Engineer: The target is small ribosomal subunit protein uS12 from Rickettsia bellii: MPTYNQLVRFKRKSKVRKTKSPALEANPFKSGVCLVVKTVTPKKPNSALRKVATVRLSNKRTVNVYIPGEKHSVKEHDRVLVRGGQVPDLPGVKYHVVLGAYDIAGVKGRKQGRSRYGAPRKQVVATKK

The starting antibody Fv is: VH: EVQLVQSGAEVKKPGSSVKVSCKASGGSFGNHEISWVRQAPGQGLEWMGAIIPIYAFTNYAQKFQGRVTITADESTSTAYMELSSLRSEDTAVYYCARRQLRSEALAYWGQGTLVTVSS VL: NFMLTQPHSVSESPGKTVTISCTRSSGDEELLGYQWYQQRPGSAPTTVIYENNKRPSGVPDRFSGSIDSSSNSASLTISGLKTEDEADYYCQSLVLESDTRIFGGGTKLTVL

Predicted starting complex, target first:
């Protein structure tokens, strides 16, 4: 996929930067709009396929963002909130989508160690609208 | 099915603060953006700000930055808007409204709360 | 600084067609779609168009929306006007750079 190779090349171009998440411009989050959503192959024998989105952030920078979790049906044009977070198996992916913000399904139930915020125990999620 | 019910009308003096509540029912709460929109008598709609309750992530219109505080309480499924340093120009109906998934439309509106600022 | 401009009022006879414009101020801001709301006196607004040209369930197909990138504008068109269409109409968009929603000034539609 040409887009995946561009992601790797973009990371190499930005290696002169000192921060791990330069596109956030010292904010914990930035909003953005998904341009492309795809499944990518990790670089090492960790065989799990990953979902990645190319996101245009509100500051007009374009970044590749990991979509964590299962059963997320992220689509092009979805509005998302983006946080920093390297993905060890995916070169050039320095960001994560924030679950439960804008168009991304929320976090299930409040349970220890699952997320920064809790969610309803009864898995009432507004993801199929 | 989704319903937003706001607190009742208030009469306030200049220089004071008002806090309007917006209780949501009929769906999940924490992951949906709630906006506050006001309308002065005979005037148009004016967006004040919004919150994503699960993260307490707020964004305010520049005009209200420093005077408005939007909060939410997930345990009661209630959003709040507090406006301080009230003036007569703040007399308006204040609405809460919820974002529609996969749209920037405000699909669900509360009934509105009249706030009157008079001496 | 960013503005959405609507005509203050429009009027037309029953059965005819009216178009309400919504023109953005110039600039580089990226907008995430246009929405249109109908508001009758004493009531909260209701959505009649979202994402430029889509109708919510229950909104008659005589309501339509369009955008014109060459004039930096959106339009609400109501054909086959009925007296119950008499209301205030607001356009709205989201400015991506600031994550802010902006409403137009509103248009009073009179059906004569």
């Amino acid at each position: 996929m040409p887009t995946y190779n561009q992601l790797v090349r973009f990371k190499r171009k930005s290696k002169v930067r000192k921060t791990k998440s330069p596109a956030l411009e010292a904010n914990p989050f930035k909003s953005g709009v998904c341009l492309v959503v795809k499944t990518v192959t990790p670089k090492k024998p960790n065989s799990a396929l990953r979902k990645v989105a190319t996101v245009r952030l509100s500051n007009k920078r374009t970044v590749n963002v990991y979509i964590p979790g299962e059963k997320h049906s992220v689509k092009e044009h979805d509005r998302v909130l983006v946080r920093g977070g390297q993905v060890p198996d995916l070169p050039g992916v320095k960001y994560h989508v924030v679950l439960g913000a804008y168009d991304i399904a929320g976090v299930k139930g409040r349970k220890q160690g699952r997320s920064r915020y809790g969610a309803p125990r009864k898995q009432v999620v507004a993801t199929k609208k | 099915e989704v319903q937003l019910v706001q607190s009742g009308a208030e009469v306030k003096k200049p220089g004071s603060s008002v806090k309007v509540s917006c209780k949501a029912s009929g769906g999940s709460f924490g992951n949906h953006e709630i906006s506050w929109v006001r309308q002065a008598p005979g005037q148009g709609l004016e967006w004040m700000g919004a919150i994503i309750p699960i993260y307490a992530f707020t964004n305010y219109a520049q005009k209200f930055q420093g005077r408005v505080t939007i909060t939410a309480d997930e345990s009661t499924s209630t959003a709040y808007m507090e406006l301080s340093s009230l003036r007569s120009e703040d007399t308006a109906v204040y609405y809460c409204a919820r974002r529609q998934l996969r749209s920037e439309a405000l699909a669900y509106w509360g009934q509105g709360t009249l706030v009157t600022v008079s001496s | 600084n960013f503005m959405l401009t609507q005509p203050h009022s429009v009027s037309e006879s029953p059965g005819k067609t009216v178009t309400i414009s919504c023109t953005r101020s110039s600039g580089d801001e990226e907008l995430l779609g246009y929405q249109w709301y109908q508001q009758r006196p004493g009531s909260a607004p209701t959505t009649v168009i979202y994402e430029n040209n889509k109708r919510p369930s229950g909104v008659p197909d005589r309501f339509s929306g369009s955008i014109d990138s060459s004039s930096n504008s959106a339009s609400l068109t109501i054909s086959g006007l009925k007296t119950e269409d008499e209301a205030d109409y607001y356009c709205q968009s989201l400015v991506l750079e600031s994550d802010t929603r902006i409403f137009g000034g509103g248009t009073k539609l009179t059906v004569l």

Analyst: All structures and binding effects here are predictions, not measurements, and they may be mistaken.

Engineer: Numbering each chain sequentially, with H: for heavy and L: for light, what does L:L32W do in CDR-L1?

Analyst: It scores far below the starting design, which remains our reference, the best design so far. L:Leu32 rests against target Val33, whereas the tryptophan variant has no reliably predicted pose. The large indole ring may not fit a space that suits leucine.

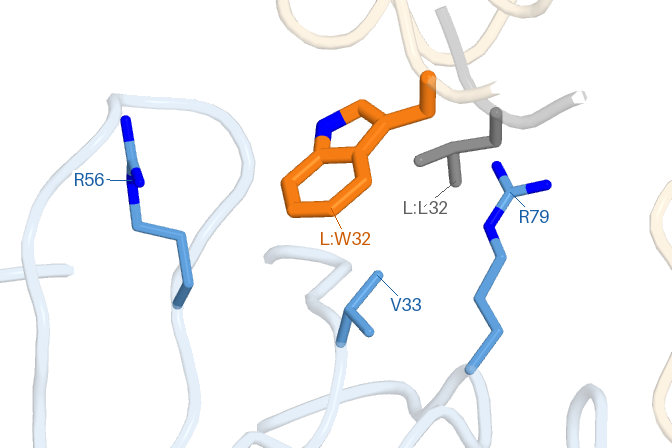
L:L32W is shown with the old side chain in gray, the new one in orange, and target Val33, Arg56 and Arg79 in blue. Only one of the repeated predictions is pictured each time, with dashes for its possible hydrogen bonds; the description keeps to bonds found in a majority of the models.

Engineer: What about H:Y55E in CDR-H2?

Analyst: Predicted binding is reduced, so the tyrosine stays. H:Tyr55 lies against target Val98, Leu99 and Tyr117 and hydrogen-bonds to the Leu99 backbone. Of these partners, glutamate keeps only Val98, while adding a salt bridge to target Arg116. The pose shifts, bringing H:Ile52 and H:Ile54 against target Ala101 and Gly100, respectively. The new contacts apparently cannot replace an aromatic ring on this hydrophobic patch.

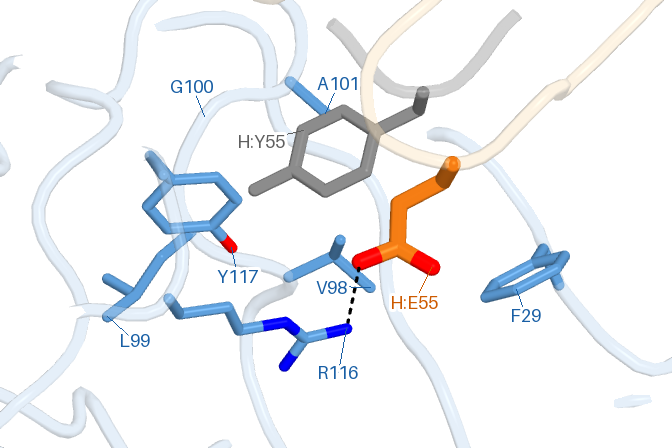
H:Y55E is shown with target Val98, Leu99, Arg116 and Tyr117.

Engineer: How does H:E33F/L:D28E fare, in CDR-H1 and CDR-L1?

Analyst: It ranks far worse and is dropped. In the reference, H:Glu33 only grazes target Tyr102, and the backbone of L:Asp28 hydrogen-bonds to target Lys60. The variant cannot be placed on the target with confidence, and this pair alone does not tell us which mutation is responsible.

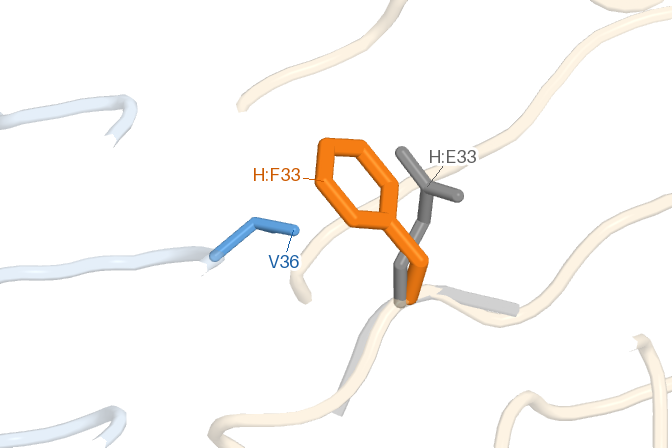
H:E33F is shown near target Val36, with the old binder laid onto the new pose.

Engineer: And H:E33A on its own?

Analyst: That is predicted to be severely damaging, so the reference stands. No dependable pose emerges. Both a large and a small nonpolar replacement have now accompanied a steep fall, suggesting that the glutamate itself matters. Its faint contact with target Tyr102 does not explain why.

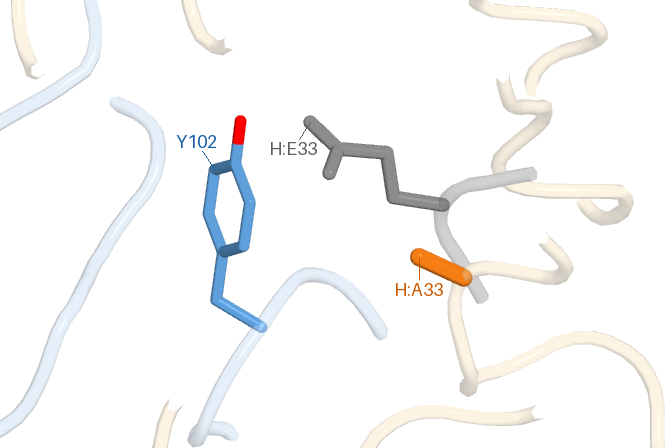
H:E33A is shown beside target Tyr102.

Engineer: What happens with L:L96F/L:E97D in CDR-L3?

Analyst: This variant is a far better predicted binder and becomes the reference, carrying both mutations forward. L:Leu96 contacts target Val33 and Ser58; in a shifted pose, phenylalanine also reaches Ser31, Gly32 and Leu57. L:Asp97, one methylene shorter than glutamate, keeps the salt bridge to target Lys60 but no longer lies against that residue. Lys60 also gains a salt bridge from L:Glu30 and loses its hydrogen bond with L:Asp28. Either the broader ring or the shorter acid could account for the gain.

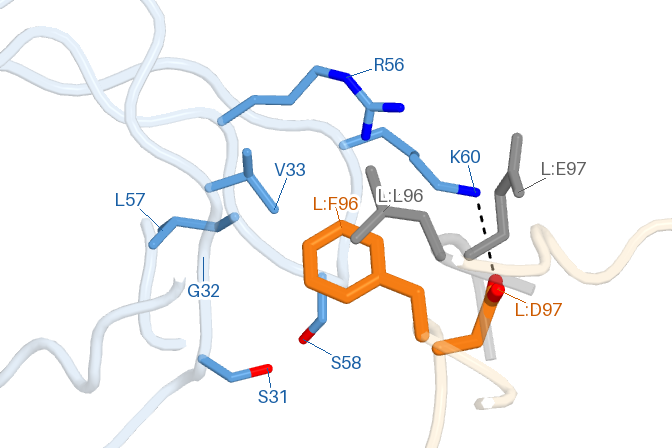
L:L96F/L:E97D is shown with target Ser31, Gly32, Val33, Leu57, Ser58 and Lys60.

Engineer: What does H:N59V/H:R99L do, in CDR-H2 and CDR-H3?

Analyst: It scores far below the reference, and neither mutation is kept. H:Asn59 only brushes target Tyr102, while H:Arg99 leans on that ring and forms a salt bridge with target Asp103. Leucine would remove a possible repulsion from nearby target Arg79, but it cannot make the salt bridge. Losing that pairing is a plausible cause, though the variant's pose is uncertain and the valine may contribute.

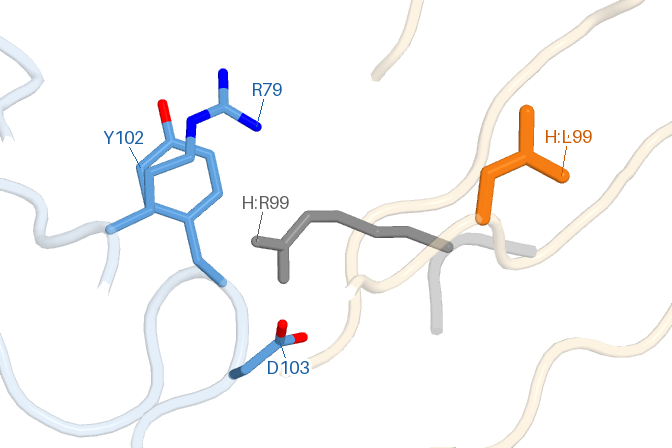
H:R99L is shown with target Arg79, Tyr102 and Asp103.

Engineer: How about H:I54G/L:D97E, which trims CDR-H2 and restores the CDR-L3 glutamate?

Analyst: Predicted binding is essentially unchanged, so the reference stays. Glycine gives up the marginal contacts of H:Ile54 with target Gly100 and Arg110, and H:Asn31 gains a backbone hydrogen bond with target Tyr102. L:Glu97 lies against target Lys60 again and retains the salt bridge. The mutations could each be neutral, or their effects could cancel.

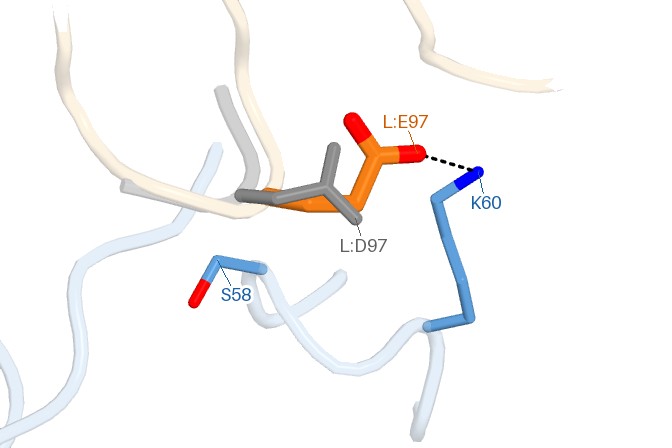
L:D97E is shown with target Ser58 and Lys60.

Engineer: What is the effect of H:S28T in CDR-H1?

Analyst: It ranks about level with the reference and is not adopted. Neither serine nor threonine makes a lasting contact with the target, which probably explains why the extra methyl group matters so little.

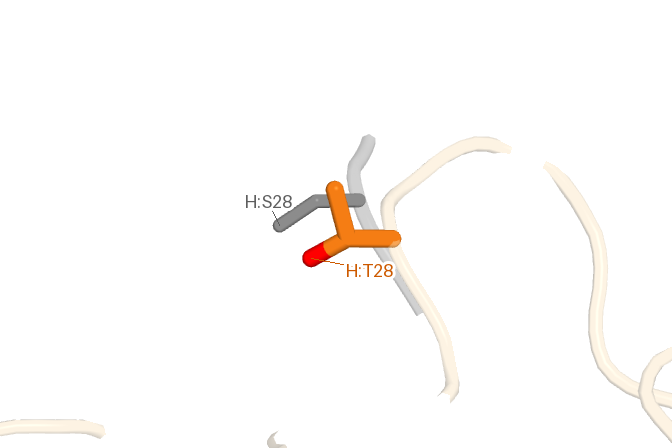
H:S28T is shown with no target residue close enough to draw.

Engineer: And H:A56V/L:D97N, in CDR-H2 and CDR-L3?

Analyst: The pair is predicted to be tolerated, with no clear gain, so the reference holds. H:Ala56 skims target Gln123, and valine skims Arg121 instead. L:Asn97 only grazes target Ser58, and the salt bridges from L:Asp97 and L:Glu30 to target Lys60 both disappear. Those bridges may be dispensable, although new contacts could be compensating, including a hydrogen bond from H:Tyr55 to the backbone of target Gly118.

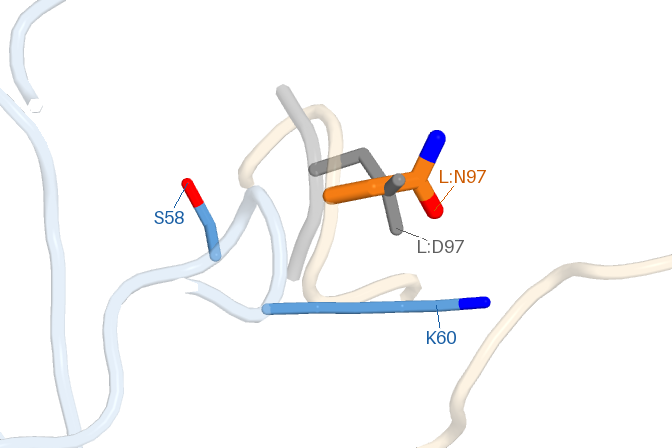
L:D97N is shown with target Ser58 and Lys60.

Engineer: What comes of H:E104Y in CDR-H3?

Analyst: It is a far poorer predicted binder and is set aside. H:Glu104 sits against target Arg79 and forms a salt bridge with it; with tyrosine, no trustworthy pose is found. Because H:Arg99 and L:Arg101 also lie near that arginine, the acid may be balancing a cluster of positive charges, which a bulky neutral ring could not do.

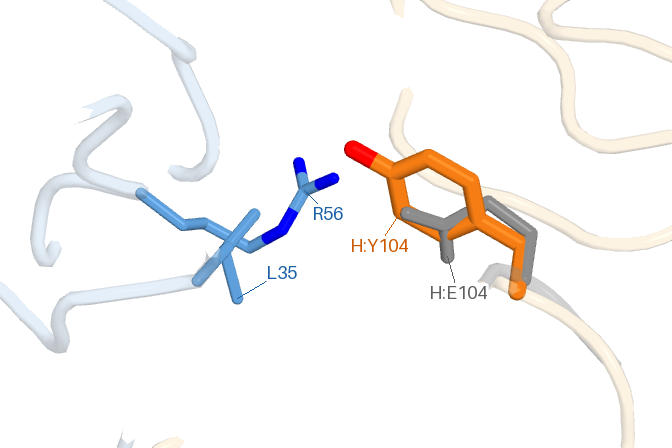
H:E104Y is shown with target Leu35 and Arg56, with the old binder laid onto the new pose.

Engineer: What if L:F96L restores the CDR-L3 leucine by itself?

Analyst: It scores about the same as the reference, which keeps its phenylalanine. Of the ring's target partners, leucine retains only Ser58. The pose shifts, and H:Ile54 meets target Arg116 and Tyr117. This variant differs from the start only by L:E97D, so the aspartate appears sufficient for the earlier large gain, despite the ring's wider contacts.

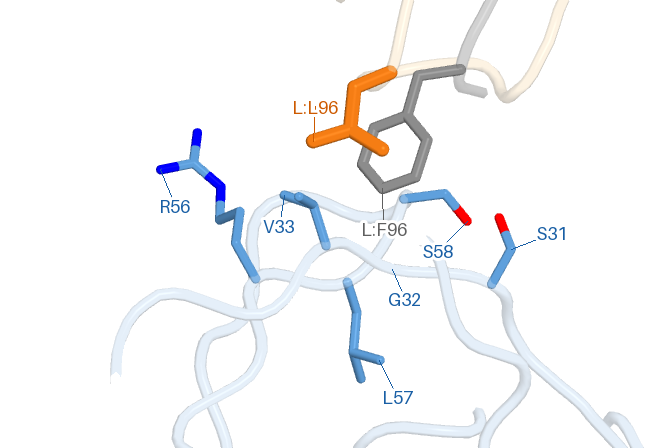
L:F96L is shown with target Ser31, Gly32, Val33, Leu57 and Ser58.

Engineer: And L:L94T/L:F96L, both in that loop?

Analyst: Predicted binding is again about unchanged, and neither mutation is carried forward. L:Leu94 rests on target Arg79, which the smaller threonine scarcely reaches, while L:Leu96 contacts target Arg56 and Ser58. In the shifted pose, H:Tyr55 loses its hydrogen bond to target Leu99, and the heavy chain's N-terminus meets target Val124, Val125 and Thr127. L:Leu94 seems replaceable, at least in this arrangement.

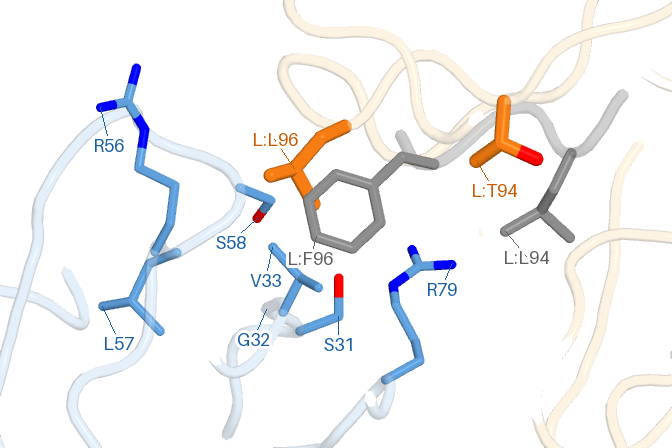
L:L94T/L:F96L is shown with target Val33, Arg56, Ser58 and Arg79.

Engineer: How does H:I54G do alone?

Analyst: It ranks better and becomes the reference. The isoleucine's glancing contacts with target Gly100 and Arg110 go, and glycine makes no stable contact of its own. However, H:Asn31 gains contact with target Ala101 and a backbone-to-backbone hydrogen bond with Tyr102, while L:Arg101 is no longer close to target Arg79. Removing bulk may let the neighboring loop settle more closely.

The same mutation brings no gain when paired with L:D97E, which again favors L:Asp97. Since glutamate also forms the salt bridge and asparagine is tolerated alongside H:A56V, short length may matter more there than charge.

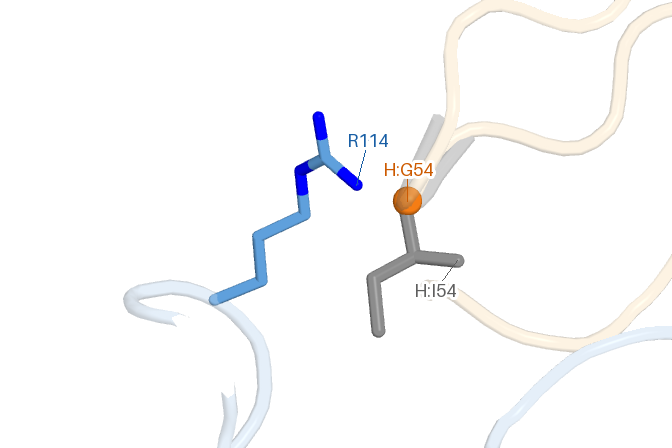
H:I54G is shown near target Arg114, with the old binder laid onto the new pose.

Engineer: What about H:N31Q in CDR-H1?

Analyst: Predicted binding is improved, making this variant the reference. Like asparagine, H:Gln31 contacts target Gly100 and Ala101 and shares a backbone hydrogen bond with Tyr102. As the pose shifts, its side chain adds a hydrogen bond to the Tyr102 backbone. The amide's longer reach is a likely reason for the gain.

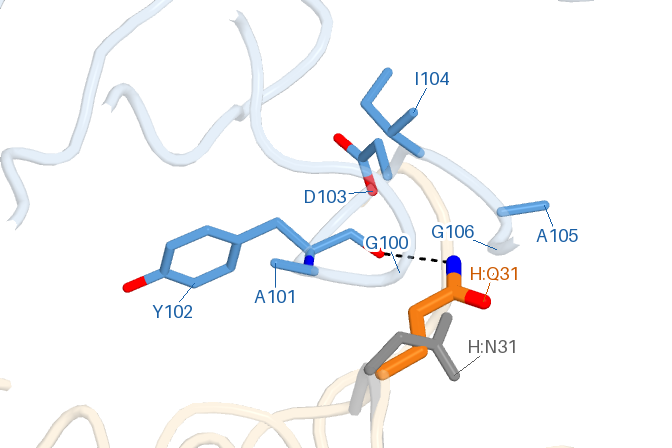
H:N31Q is shown with target Gly100, Ala101, Tyr102 and Asp103, with the old binder laid onto the new pose.

Engineer: Which design ranks best overall?

Analyst: The one carrying H:N31Q/H:I54G/L:L96F/L:E97D, which scores far above the start and has a confidently predicted interface: VH: EVQLVQSGAEVKKPGSSVKVSCKASGGSFGQHEISWVRQAPGQGLEWMGAIIPGYAFTNYAQKFQGRVTITADESTSTAYMELSSLRSEDTAVYYCARRQLRSEALAYWGQGTLVTVSS VL: NFMLTQPHSVSESPGKTVTISCTRSSGDEELLGYQWYQQRPGSAPTTVIYENNKRPSGVPDRFSGSIDSSSNSASLTISGLKTEDEADYYCQSLVFDSDTRIFGGGTKLTVL

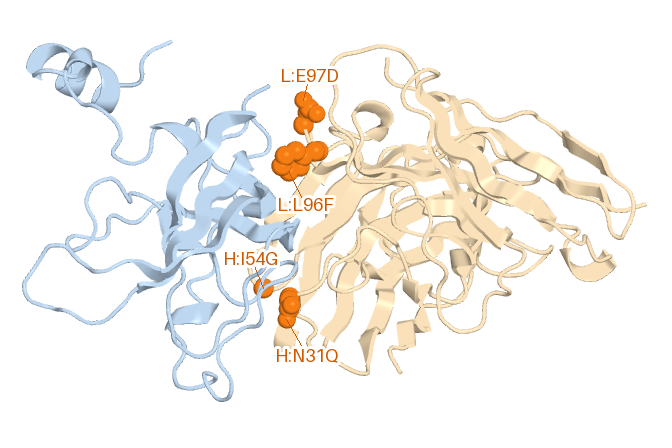
The final complex is shown with the target in pale blue, the binder in pale orange, and side chains that differ from the start as orange spheres.

Engineer: What does this target want from a binder?

Analyst: Along target Val98 to Asp103, the predictions favor an aromatic ring at H:Tyr55, a long amide at H:Gln31 that reaches the backbone, and minimal bulk at H:Gly54. They also favor complementary charges: H:Glu104 against target Arg79 and, on less direct evidence, H:Arg99 against target Asp103. H:Glu33 is worth keeping, though its role is unexplained. H:Arg102 and L:Asp99 form modelled salt bridges with target Asp78 and Arg79, respectively, but no variant tests them.

In the light chain, the predictions favor a moderately sized hydrophobic residue at L:Leu32 against target Val33, and the short L:Asp97 near target Lys60. Either phenylalanine or leucine serves at L:96. The changes they discourage are tryptophan at L:32, an acid at H:55, nonpolar or aromatic replacements for H:Glu33 and H:Glu104, and making H:Asn59 and H:Arg99 hydrophobic together.